Client: My target is ferrous iron transport protein A from Actinomycetes, possibly a single domain of it: MRQDWPAGALAAGSRVVVVRDPGWDGPWRNEFLGTIDAMGAPEPVEHRHARAGELAYWVTFDEPQYDGDGDGPYRKAWIWDRYLRPSP

The starting minibinder is: SKKLSKKELIKEMKETLEKLKNFAEELEKQGVVKVFINQSGEYDFMFIEPVFDNDEELSEEEERFLLMANRILRGLQSRYERLLKQLEKLQ

How does it sit?

Consultant: Every structure and binding effect here is a prediction, with no binder made or tested. The binder's second strand pairs with the target's backbone, through F47 to target W78 and E49 to target R75 and K76. Its second helix covers target M39, W58 and W78, then runs toward the target loop carrying E46, H47, R48 and H49. Binder F36 and Q39 rest on target W24.

Client: Binder E49 also forms a salt bridge with target K76, while binder Q77 only grazes target E46 and H47. How does E49K/Q77Y look for binding?

Consultant: Poor; predicted binding deteriorates sharply, with no reliable pose. Placing lysine beside target R75 and K76 plausibly turns attraction into repulsion, though the tyrosine could contribute. The starting design remains the incumbent.

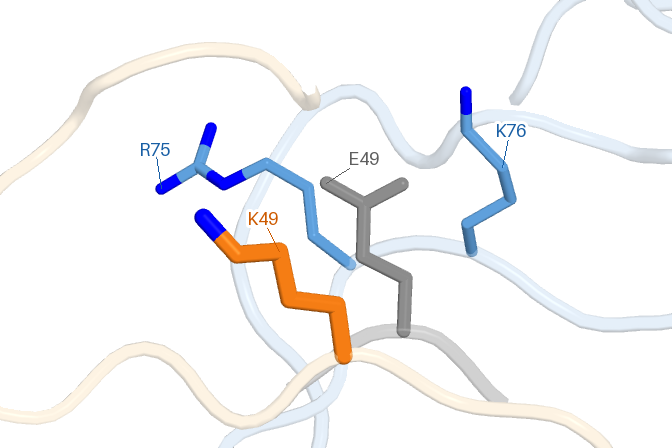
E49K beside target R75 and K76, with the old side chain gray, the new one orange and target residues blue. Here and below, any dashes link polar atoms that lie close in one sampled model; the description keeps to bonds found in a majority of the models.

Client: M46, on the binder's second strand, packs against target P27 and W28. Is binding diminished in the M46Q mutant?

Consultant: Yes, it is predicted to be diminished. Glutamine hardly reaches those rings, and binder E49 loses its salt bridge and a backbone hydrogen bond. A polar amide probably suits this greasy patch less than methionine does.

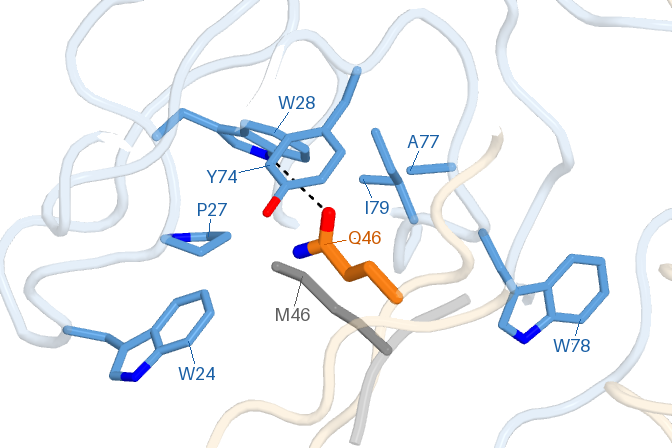
M46Q among target residues including W24, P27, W28 and W78.

Client: Binder loop residue E56 has a backbone hydrogen bond to target R75. Before I put E56A on the order sheet, does it hurt binding?

Consultant: No, it's essentially neutral in the model. Alanine makes little contact, but neighboring binder D55 picks up a backbone hydrogen bond to that arginine, which may compensate. The incumbent stays.

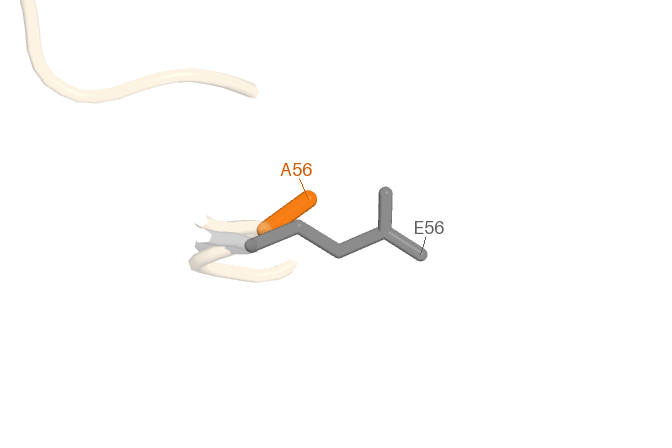
E56A, with no target residue near enough to draw.

Client: Binder Q39 sits in a loop against target W24. Binder E63, on the second helix, touches target M39 and pairs with target K76. Tell me what Q39P/E63K does to affinity.

Consultant: Raises it, by prediction, so this becomes the incumbent. Both new residues keep the packing, although K63 now faces a like charge in target K76. Binder E57 and E88 gain salt bridges to target R75 and R48 respectively, while binder E42 loses its bridge to R48. Proline may steady the loop, but neither swap can be credited separately.

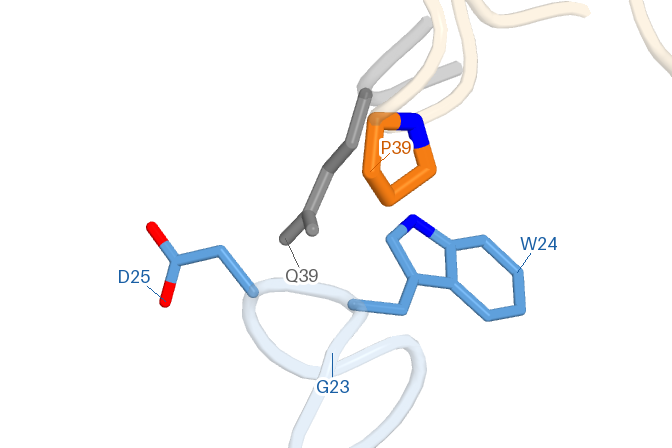
Q39P next to target G23, W24 and D25.

Client: Binder F47 packs on target W58 as well as pairing with the target's strand. Say whether F47Y hurts or helps.

Consultant: It hurts the computed binding badly. The pose shifts, tyrosine lies against target W24 and W28 instead, and the binder's hydrogen bonds to target H47 and H49 disappear. The original site probably cannot accommodate the added hydroxyl.

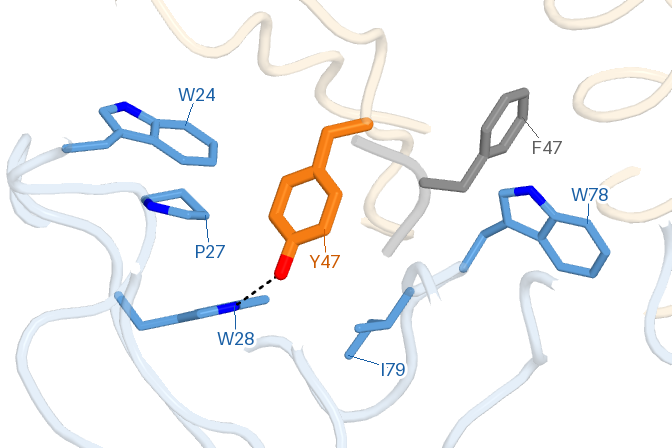
F47Y, with the old binder laid onto the new pose, near target W24, W28 and W78.

Client: The incumbent's P39 rests on target W24. Is the P39M mutant likely to gain or lose affinity?

Consultant: Likely to lose a great deal; no dependable pose emerges. Losing proline's constraint on the loop may matter. The starting design docks with a flexible glutamine there, however, so that is at best a partial explanation.

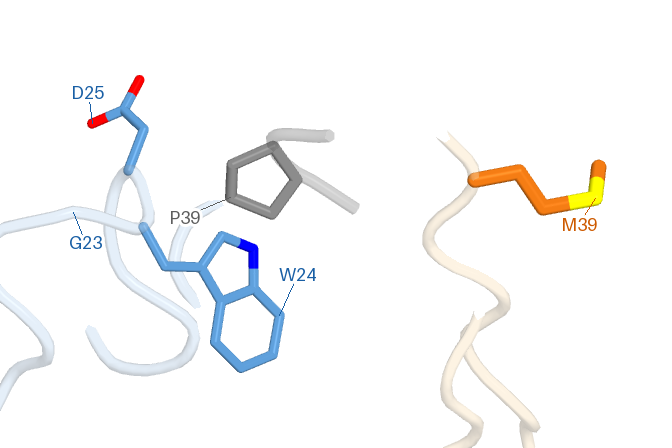
P39M laid onto the earlier design's pose, beside target G23, W24 and D25.

Client: Binder P39 contacts target W24, and binder K63 contacts target M39. How does P39T/K63R look?

Consultant: Poor, with a large predicted drop. Threonine scarcely meets the tryptophan, while arginine keeps lysine's packing and its like-charge neighbor. Binder D44 loses its hydrogen bond to target H47, and binder V51 and E57 stop packing on target R75. I suspect the lost proline, but the swaps are not separated.

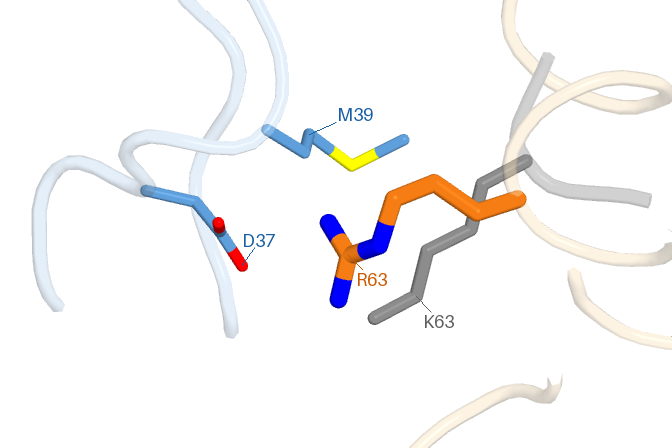
K63R near target D37 and M39.

Client: Binder E42, on the second strand, hydrogen-bonds to target H49, and binder L67, on the second helix, packs against target M39 and W58. Is binding diminished in E42D/L67M?

Consultant: Yes, severely in the prediction, which finds no convincing pose. Aspartate may fall short of the histidine, or methionine may fit the hydrophobic patch less well than branched leucine. Either or both could be responsible.

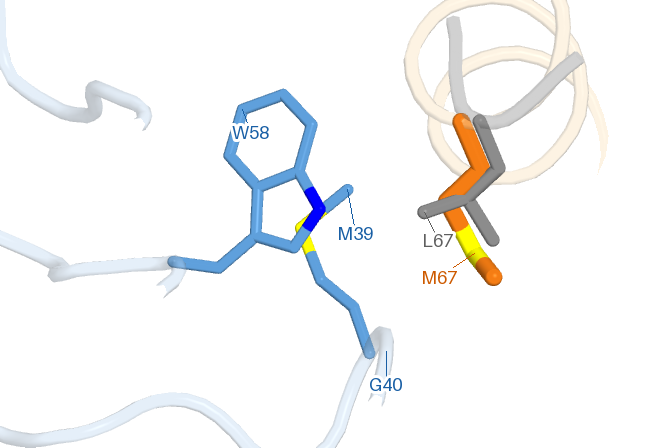
L67M beside target M39, G40 and W58.

Client: Farther along that helix, binder E81 packs on target H47 and R48 and hydrogen-bonds to the backbone of R48. Before I order E81D, does it hurt binding?

Consultant: No, it is predicted to help, and it joins the incumbent. Aspartate keeps the hydrogen bond and packing with target R48 but leaves H47. Binder R74 gains a salt bridge to target E46 as binder S78 lets go of it, and binder E42 packs on target H49. The shorter acid may let the helix settle better against this loop.

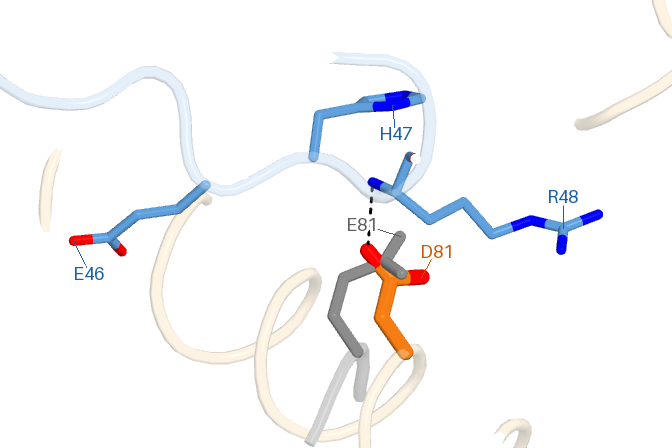
E81D alongside target E46, H47 and R48.

Client: Binder loop residue S40 only brushes target H49. Tell me what S40Y does to affinity.

Consultant: Raises the predicted affinity, so Y40 is carried forward. Tyrosine packs on the histidine, probably supplying a broad surface that serine is too small to offer. The gain comes despite binder M46 losing contact with target P27.

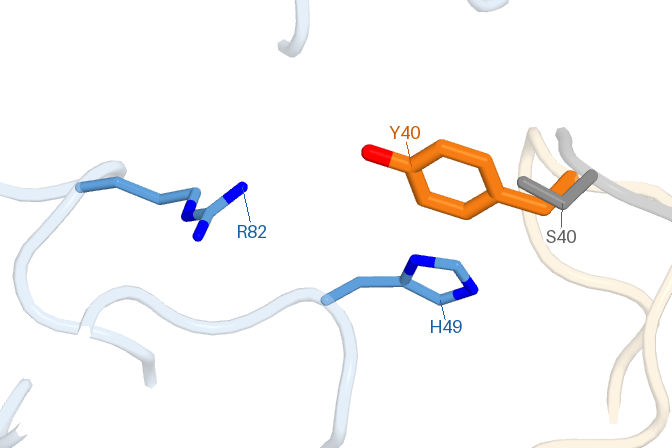
S40Y near target H49 and R82.

Client: In this incumbent, binder D81 holds target R48 through packing, a salt bridge and a hydrogen bond to its backbone. Does D81E hurt or help?

Consultant: It hurts modelled binding substantially. Glutamate keeps the hydrogen bond and reaches target H47 again, but lacks the salt bridge, and binder Q77 comes off that histidine. Binder S78 regains target E46 without rescuing the mutant. With charge unchanged, side-chain length seems to be what matters.

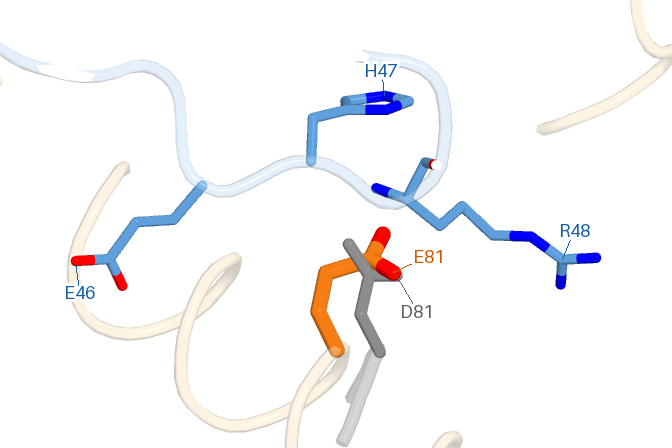
D81E beside target E46, H47 and R48.

Client: Binder Q77, on the same helix, packs against target H47, and binder D81 grips target R48. Assess whether Q77R/D81E gains or loses affinity.

Consultant: Likely loses it. Arginine maintains the histidine contact, while E81 again lacks the salt bridge. The predicted drop is smaller than with D81E alone, so arginine may cushion it, but the incumbent stays.

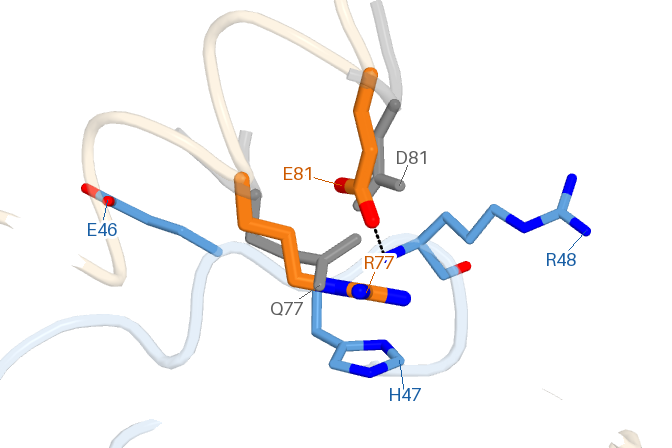
Q77R/D81E facing target E46, H47 and R48.

Client: How does Q77R look alone, replacing the glutamine that lies against target H47?

Consultant: Unremarkable, with predicted binding about unchanged. Arginine keeps the packing and adds a hydrogen bond to the histidine, for no clear benefit. That points to D81E as the liability in the pair. Q77 stays.

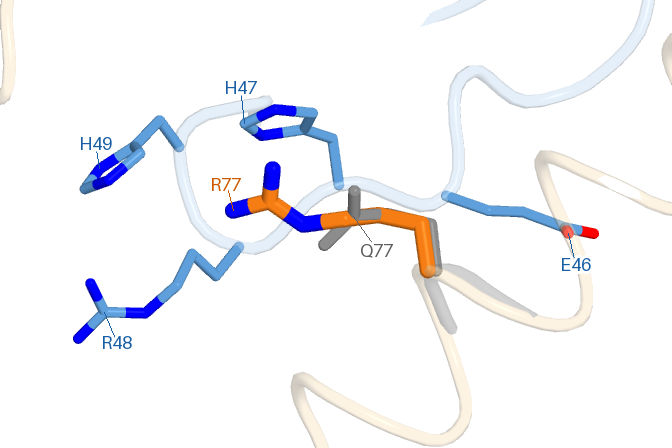
Q77R near target E46, H47, R48 and H49.

Client: Binder Y40 packs on target H49. Is binding diminished in Y40N?

Consultant: Yes, diminished according to the model. Asparagine still touches the histidine and even hydrogen-bonds to it, and binder E57 forms a salt bridge with target R75. Since both serine and asparagine trail tyrosine, a large ring seems more valuable here than a small polar group.

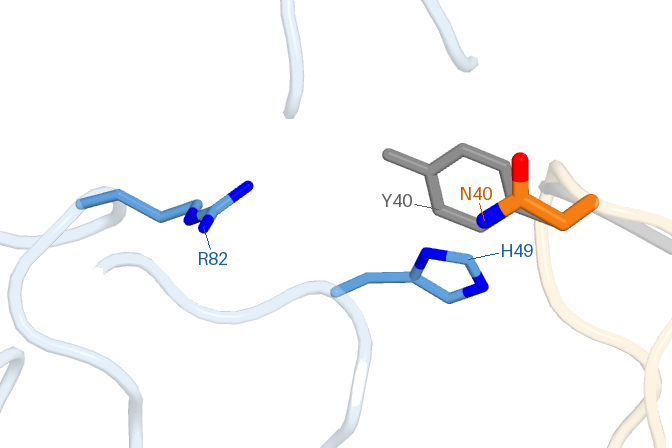
Y40N next to target H49 and R82.

Client: Binder E42 now has a salt bridge to target R48, plus a hydrogen bond and packing with target H49. Before E42F goes on the order sheet, does it hurt?

Consultant: Yes, predicted binding suffers greatly. Phenylalanine finds no lasting contact, and backbone hydrogen bonds from binder F47 and E49 to the target's strand are lost. The acid probably anchors this end of the binder's strand in a way a nonpolar ring cannot.

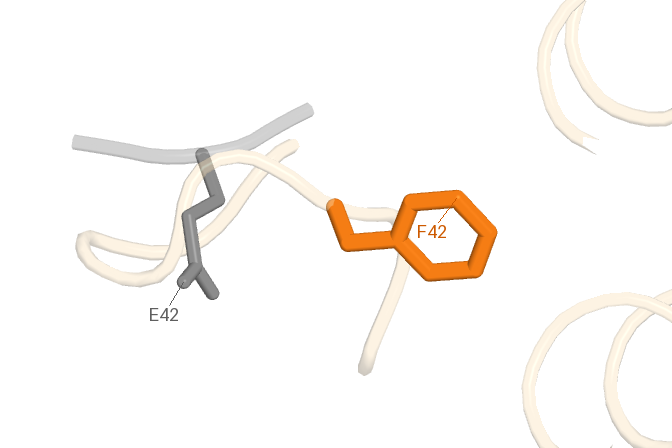
E42F, with the old binder laid onto the new pose and no target residue close enough to show.

Client: Binder I48, on the paired strand, packs against target Y74, while binder loop residue E57 only skims target R75. What does I48V/E57P do to affinity?

Consultant: Lowers it, as computed. The new residues have the same partners, so the contacts don't explain the loss. Valine may cover less of the tyrosine, or proline may strain the loop.

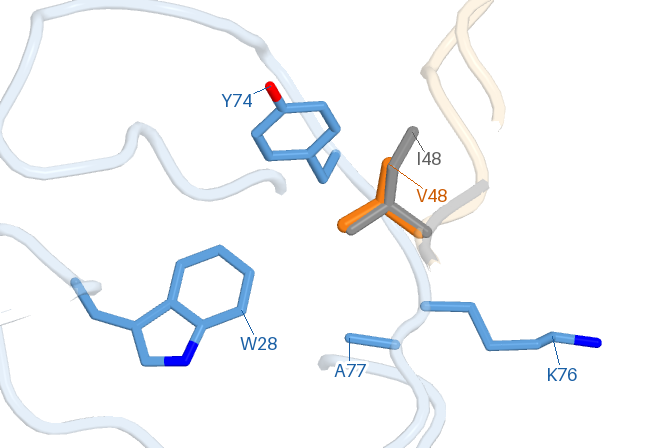
I48V among target W28, Y74, K76 and A77.

Client: Binder Q77 rests against target H47. Say whether Q77G hurts or helps.

Consultant: Neither; predicted binding holds, although glycine has no stable target contact. With arginine also neutral, this side chain appears to contribute little. The incumbent stands.

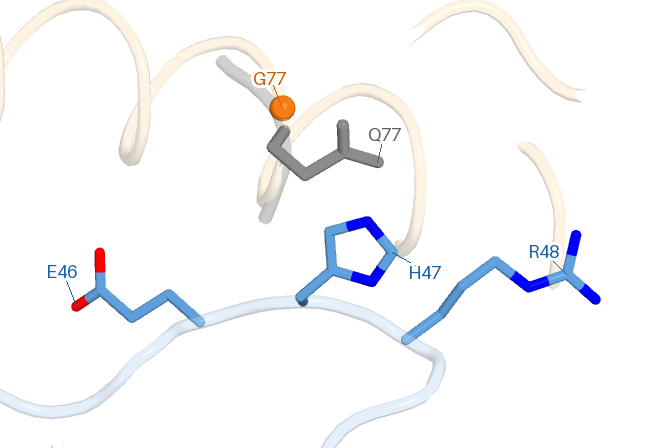
Q77G near target E46, H47 and R48.

Client: Which design comes out best overall?

Consultant: The one carrying Q39P/S40Y/E63K/E81D, predicted to bind far better than the start, with a confidently modelled interface: SKKLSKKELIKEMKETLEKLKNFAEELEKQGVVKVFINPYGEYDFMFIEPVFDNDEELSEEEKRFLLMANRILRGLQSRYDRLLKQLEKLQ

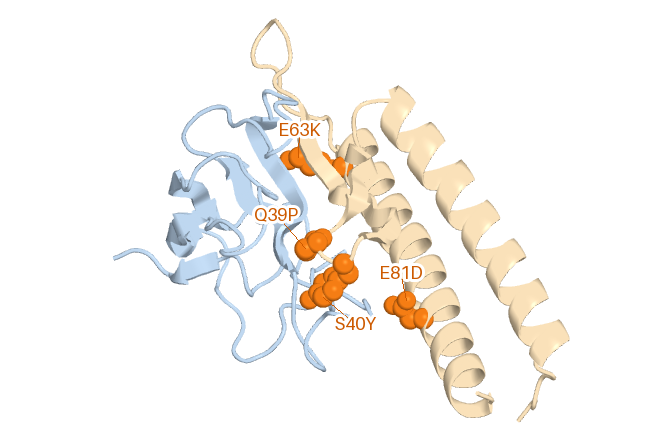
The whole final complex, with the target pale blue, the binder pale orange and side chains that differ from the start as orange spheres.

Client: So what does this target want from a binder?

Consultant: The predictions favor a paired strand with hydrophobic side chains: binder F47 on target W58, M46 on target W28 and I48 on target Y74. Adding polarity with F47Y or M46Q is disfavored. Binder E49 complements target R75 and K76, so a positive charge there looks risky, though that evidence comes from a double swap.

At target R48 and H49, they favor glutamate at binder 42, the shorter aspartate at 81 and tyrosine at 40. Avoid phenylalanine, glutamate and asparagine at those positions, respectively. Against target W24, keep proline at binder 39 over methionine. K63 accompanies that proline, with its own value unresolved.

Binder L66, L67 and N70 cover the patch around target W58, while binder K34, R71 and R74 meet target acids, though none of these is swapped alone. Binder positions 56 and 77 look tolerant, and an extra hydrogen bond does not by itself improve predicted binding.